# Changing a minibinder against a heavy metal-binding domain-containing protein

The target is a heavy metal-binding domain-containing protein from Cellvibrionales.

Target sequence: MPFITDAQFADRTILRTIGVVQGSTVRSKSLPAELSSDHVTLPGAELVTFTADLSEARSQAVDRMKIQAFIQGANAVVSTHFNTSMIDLGATEILVYGTAVIVASPTI

Starting binder: DDEENVFIFESPRARARIVLRHIRRELRELERRGSERGEEIARAVEELLRIVDRIPDDEEKLDALLAINFSLERVLAQ

Predicted structure:
């Protein structure tokens, strides 16, 4: 079993490396439909709504990645990275990926 | 910090909470679509979740939630 530079994070030993896992969320261009309603009357409210939606999309992608790791028997994901890209028709993809591993229980 | 790139989920209970949170997002999406079939599926899933909540063993609960999530993701991919 190969060790990576972060193999002993938080005093945990990587016992097995399973493989790459990923999760993604796609947000459509129609999200601004909320901006055509009363939500847009407050400038600060528009920014808060956009920030909250982006945070939710990121969390959804992360949860999808975690679930892929669970299914493969992992108890941790390491070396995670995020990517955000625009795809066809103005849709935005948030992608997260990392290495699914099995780590040892704490040694106490 | 370096640990921002690491997620640890050791207990079946912790994993079940993550899966349940994701299922609720899927239910909101299904309801947002507004189709009659989607509403029927959402009601069936809510009933399944009540049954799953009564499962005392966390591993069995997690397995049930994973099965529900798998089905919902396939429905939403249509």
């Amino acid at each position: 079993m190969p060790f990576i530079t972060d193999a002993q994070f938080a005093d945990r030993t990587i016992l097995r490396t399973i493989g790459v896992v990923q999760g993604s969320t796609v947000r459509s261009k129609s999200l601004p439909a909320e901006l055509s309603s009363d939500h847009v009357t407050l400038p600060g409210a528009e920014l808060v709504t956009f920030t909250a939606d982006l945070s939710e999309a990121r969390s959804q992608a992360v949860d999808r990645m975690k679930i892929q790791a669970f299914i493969q028997g992992a108890n941790a994901v390491v070396s995670t990275h995020f990517n955000t890209s625009m795809i066809d028709l103005g849709a935005t993809e948030i992608l997260v990926y990392g290495t699914a591993v099995i780590v040892a229980s704490p040694t106490i | 910090d370096d640990e921002e790139n690491v997620f640890i989920f050791e207990s079946p209970r912790a994993r079940a909470r993550i899966v349940l949170r994701h299922i609720r997002r899927e239910l909101r999406e299904l309801e947002r679509r507004g189709s009659e079939r989607g509403e029927e599926i959402a009601r069936a899933v809510e009933e399944l979740l009540r049954i799953v909540d009564r499962i005392p063993d966390d591993e069995e609960k997690l397995d049930a939630l994973l099965a529900i999530n798998f089905s919902l993701e396939r429905v939403l991919a249509q």

All structures here are predictions, and every effect on binding is computed from them, not measured.

## V6N and P12L

The starting binder is the first template, the design to beat. What happens when its Val6, resting on target Phe9 and Val78, becomes Asn, and its non-contacting Pro12 becomes Leu?

Predicted binding is greatly reduced, and the variant cannot be placed reliably. Polar Asn may suit that hydrophobic patch poorly, though losing Pro could also matter.

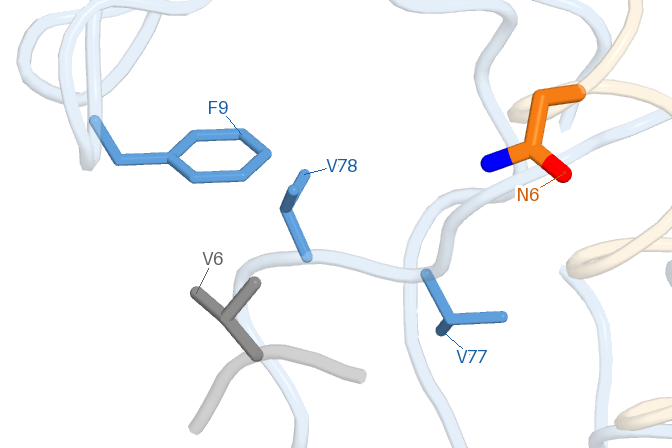
V6N laid onto the template's pose near target Phe9, Val77 and Val78, with old side chains gray, new ones orange and target residues blue. These views use one predicted model apiece and draw its polar contacts as dashes; a bond that most other predictions lack is treated as absent in the text.

## N5G and A44R

Binder Asn5 hydrogen-bonds through its backbone to target Ser79 and Thr80, while Ala44 makes no lasting contact. How do Gly and Arg fare?

Computed binding goes up, and this variant becomes the template. Gly5 keeps the bonds, which need no side chain, and binder Ile18 gains target Ile67. Arg44 stays unengaged, and neither change can be credited alone.

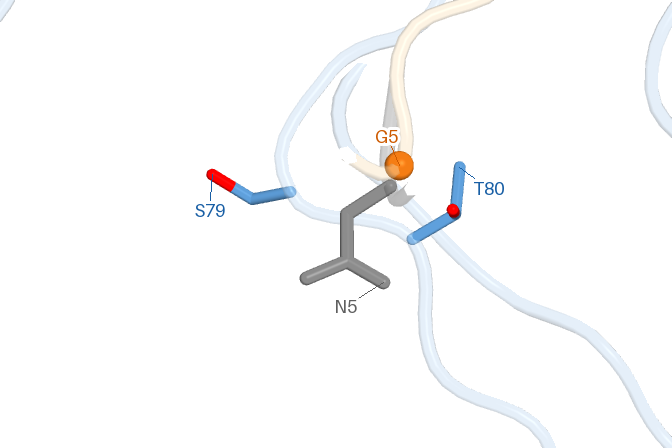
N5G beside target Ser79 and Thr80.

## F7L and R15E

Binder Phe7 lies against target Val62, Met65, Lys66 and Thr80; Arg15 touches target Phe70 and bonds to the Ala74 backbone. What do Leu and Glu do there?

The predicted loss is large, with no dependable placement. Leu may underfill the site, and Glu cannot donate Arg's hydrogen bond.

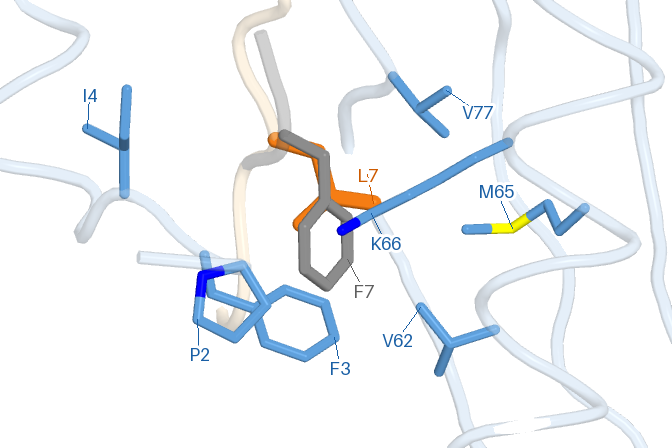
F7L near target Val62, Met65, Lys66 and Val77.

## V19F and L66M

Binder Val19 meets target Ile67 and Phe70, and binder Leu66 meets target Phe70 and Ile71. What follows from Phe and Met?

The variant is predicted to bind far worse. Phe19 keeps both partners, but the binder shifts: Met66 misses Ile71, and binder Ile18 and Leu62 leave Phe70. The larger ring may crowd its neighbours away.

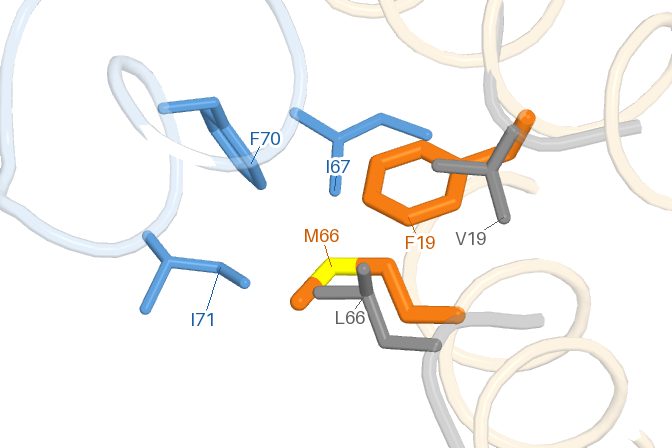
L66M and V19F beside target Ile67, Phe70 and Ile71.

## D1S and E10D

Binder Asp1 has no regular partner, while Glu10 forms a salt bridge with target Arg12 and touches Asn75. How do Ser and Asp compare?

Predicted binding is improved, so both join the template. Asp10 hydrogen-bonds to Asn75 in place of the earlier contacts. The shorter acid may fit better, although Ser1, still without contacts, could contribute.

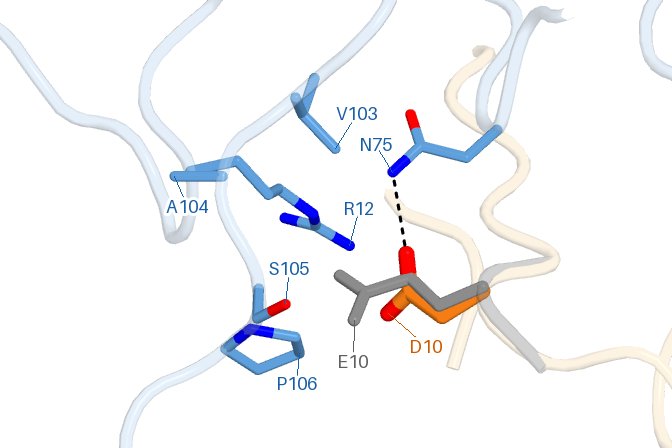
E10D near target Arg12 and Asn75.

## F7H and R15K

What if binder Phe7, nestled among target Val62, Met65, Lys66 and Thr80, becomes His, and Arg15, on target Phe70, becomes Lys?

Predicted binding is weaker. His7 keeps its backbone bond to target Val77 but loses Val62 and Met65, suggesting that a small polar ring serves poorly. Lys15 still reaches Phe70, which binder Ile18 leaves.

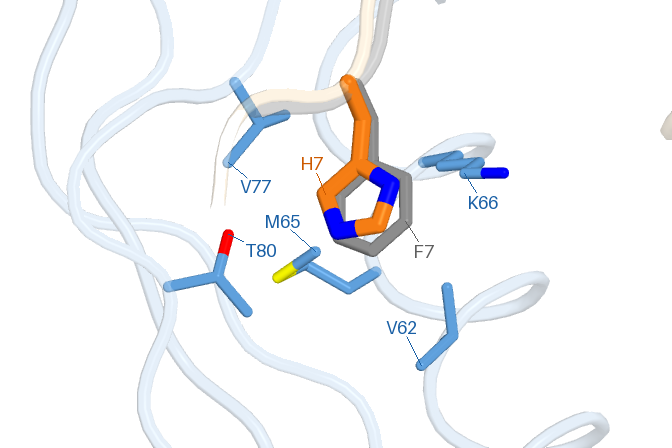
F7H near target Val62, Met65, Lys66, Val77 and Thr80.

## R15M, I18V and E36R

Binder Arg15 touches target Phe70, Ile18 spans target Asp63, Lys66, Ile67 and Phe70, and Glu36 is unengaged. What comes of Met, Val and Arg?

Computed binding goes down. Met15 adds Lys66 and Ile67, but Val18 loses Ile67 and Phe70, probably for lack of reach. Binder Asp10 also loses its bond to target Asn75.

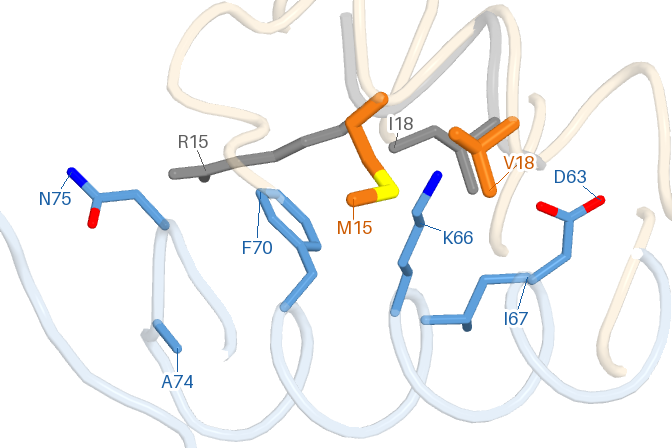
I18V and R15M near target Asp63, Lys66, Ile67 and Phe70.

## D2Y, D10I and E26D

Binder Asp2 lacks a partner, Asp10 bonds to target Asn75, and Glu26 pairs with target Arg64. How do Tyr, Ile and Asp perform?

Predicted binding is much weaker. The binder sits differently, and none of the new residues holds a contact. Ile's side chain cannot hydrogen-bond, and Asp26 may be too short for the salt bridge.

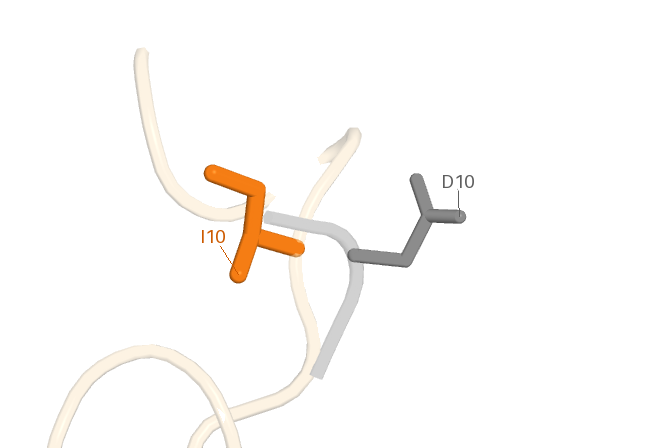
D10I with the old binder laid onto the new pose, and no target residue close enough to draw.

## F9N and R32V

Binder Phe9 contacts target Lys66, Ala69, Phe70 and Asn75 through Val77, while Arg32 lies near the like-charged target Arg27. What happens with Asn and Val?

A large predicted loss results, and the binder's position is uncertain. Giving up a well-surrounded ring probably outweighs any relief from charge repulsion.

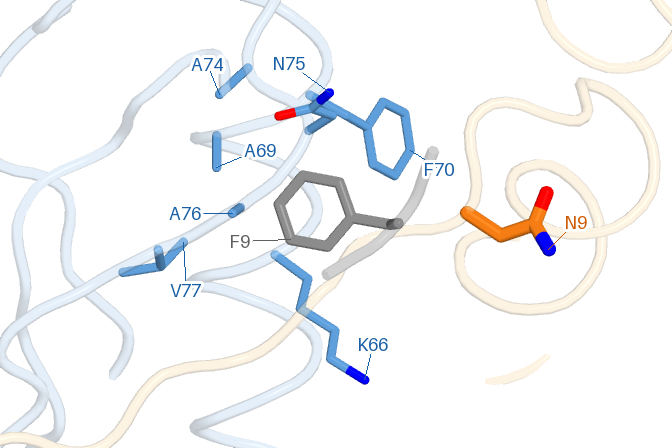
F9N near target Lys66, Ala69, Phe70 and Ala74 through Val77.

## I8M and V19G

Binder Ile8 leans on target Arg12, and Val19 on target Ile67 and Phe70. Where do Met and Gly lead?

Computed binding falls sharply, leaving no trustworthy arrangement. Gly removes a hydrophobic side chain and tends to loosen helices, a plausible cause, though Met8 is not tested alone.

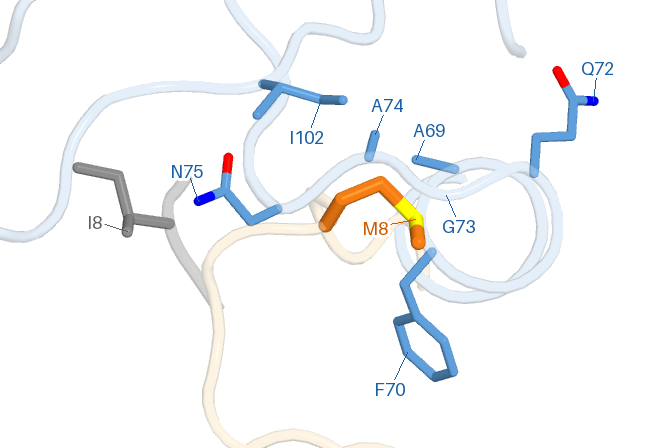
I8M laid onto the template's pose near target Ala69, Phe70 and Asn75.

## R15K and R28Y

Binder Arg15 rests on target Phe70, and Arg28 pairs with target Glu56. What is the effect of Lys and Tyr?

Predicted binding is reduced. Lys15 keeps Phe70 and bonds to the target's Ala74 backbone, but Tyr28 finds no partner. The missing salt bridge may matter, as may the lost bond between binder Asp10 and target Asn75.

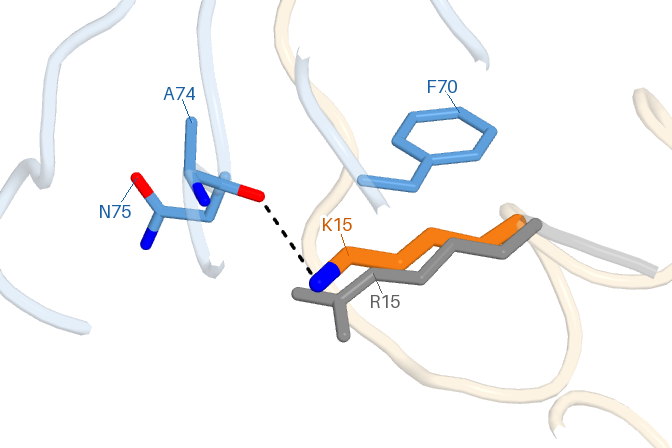
R15K beside target Phe70, Ala74 and Asn75.

## P12L and R15M

Binder Pro12 has no lasting contact, and Arg15 touches target Phe70. How does the pairing of Leu and Met fare?

It is predicted to bind much worse. Met15 adds target Ile67, yet binder Ile18 and Val19 both leave Phe70. Leu12 remains unengaged; since both variants carrying it suffer, Pro may help shape the start of the first helix.

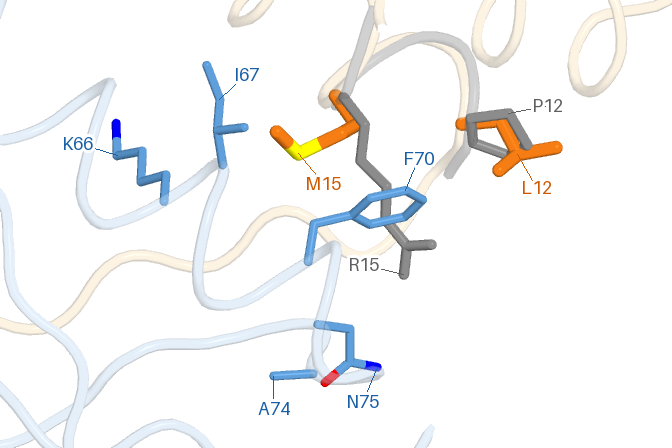
R15M and P12L with target Lys66, Ile67, Phe70, Ala74 and Asn75.

## I18K and E29I

Binder Ile18 lies across target Asp63, Lys66, Ile67 and Phe70, and Glu29 pairs with target Arg27. What do Lys and Ile bring?

Predicted binding is greatly reduced, with no convincing placement. Lys would bring charge to a partly hydrophobic patch beside target Lys66, and Ile cannot form the salt bridge.

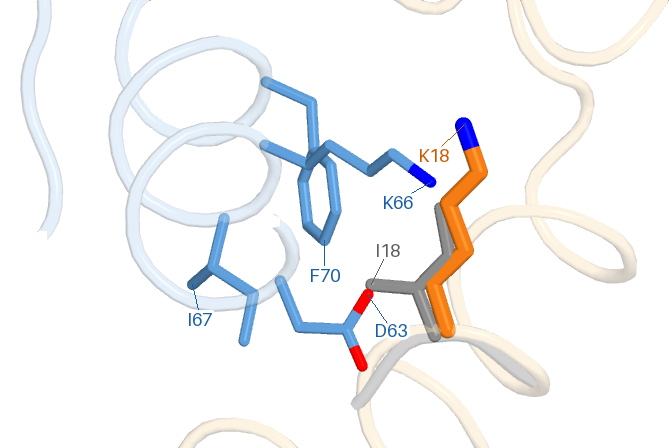
I18K laid onto the template's pose near target Asp63, Lys66, Ile67 and Phe70.

## H22E, I51A and F70R

Binder His22 touches target Arg64 and Ile67, Ile51 has no target partner, and the binder's own Phe70 meets target Ile71. What follows from Glu, Ala and Arg?

Predicted binding is stronger, and all three enter the template. Glu22 keeps Ile67, hydrogen-bonds to target Gln60 and forms a salt bridge with Arg64, while binder Glu26 and Arg28 lose theirs. Ala51 and Arg70 hold no contacts, so Glu22 is the likeliest, though unproven, source of the gain.

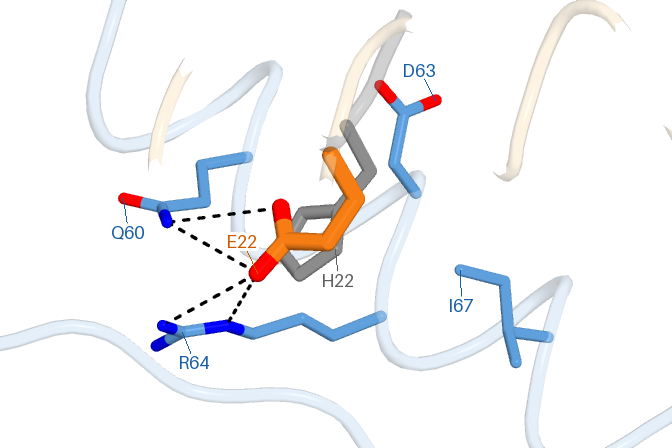
H22E beside target Gln60, Asp63, Arg64 and Ile67.

## F9Y and I18A

Binder Phe9 and Ile18 both touch target Lys66 and Phe70, among other residues. What if they become Tyr and Ala?

The predicted loss is large, and the binder cannot be positioned with confidence. Tyr's hydroxyl may not fit the enclosed site, and Ala would leave much of Ile's surface uncovered.

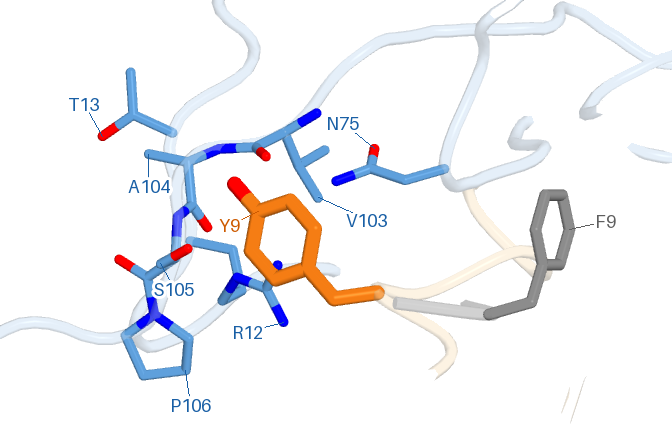
F9Y laid onto the template's pose near target Arg12, Thr13 and Asn75.

## R15F and V19L

Binder Arg15 and Val19 share target Phe70, and Val19 also meets target Ile67. How do Phe and Leu do?

Computed binding goes far down. Phe15 touches Phe70, but Leu19 and binder Ile18 no longer do, and binder Asp10 loses its bond to target Asn75. The new shapes may disturb a close fit.

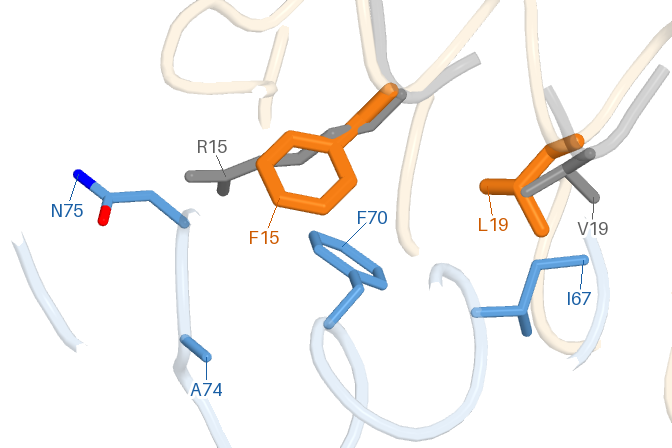
R15F and V19L near target Ile67, Phe70, Ala74 and Asn75.

## R15F and E22Y

Binder Arg15 contacts target Phe70, and Glu22 engages target Gln60, Arg64 and Ile67. What happens with Phe and Tyr?

The variant is predicted to bind far worse and has no reliable placement. Tyr gives up the charge that complements Arg64, though Phe15 may share the blame.

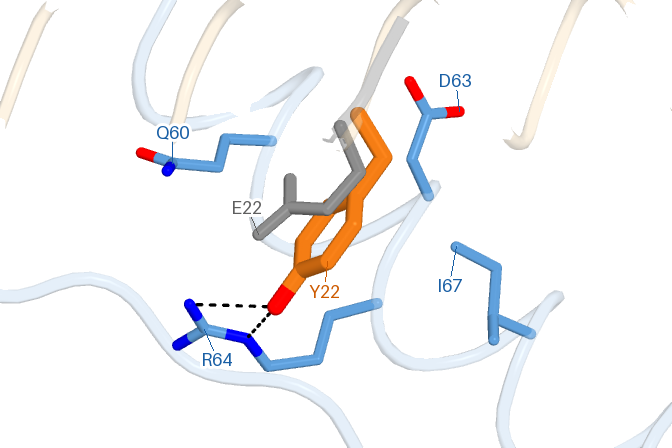
E22Y near target Gln60, Asp63, Arg64 and Ile67.

## What this target wants from a binder

The best design carries D1S, N5G, E10D, H22E, A44R, I51A and F70R. It is predicted to bind far better than the start, with a confidently modelled interface.

Final binder: SDEEGVFIFDSPRARARIVLREIRRELRELERRGSERGEEIARRVEELLRAVDRIPDDEEKLDALLAINRSLERVLAQ

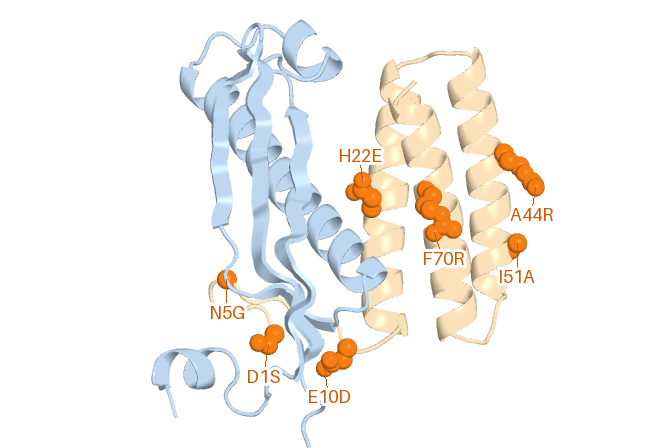
The final complex, with the target pale blue, the binder pale orange and changed side chains as orange spheres.

The predictions favor a binder loop that bonds backbone to backbone with target Asn75, Val77, Ser79 and Thr80. Gly suffices at binder position 5, while Val6, Phe7 and Phe9 supply hydrophobic contact. Asp10 bonds to target Asn75 and, in the final model, pairs with Arg12.

They also favor covering target Ile67, Phe70 and Ile71 with binder Arg15, Ile18, Val19, Leu62 and Leu66. Alongside, complementary charges pair binder Glu22 with target Arg64, Arg21 with Asp63, and Arg25 with Glu56 and Asp63.

Changes to avoid include replacing Phe7, Phe9, Pro12 or Arg15 in the binder, resizing Ile18 or Val19, and removing the acids at 10 and 22. Because changes always came in groups, these preferences are inferences, firmest where several variants agree.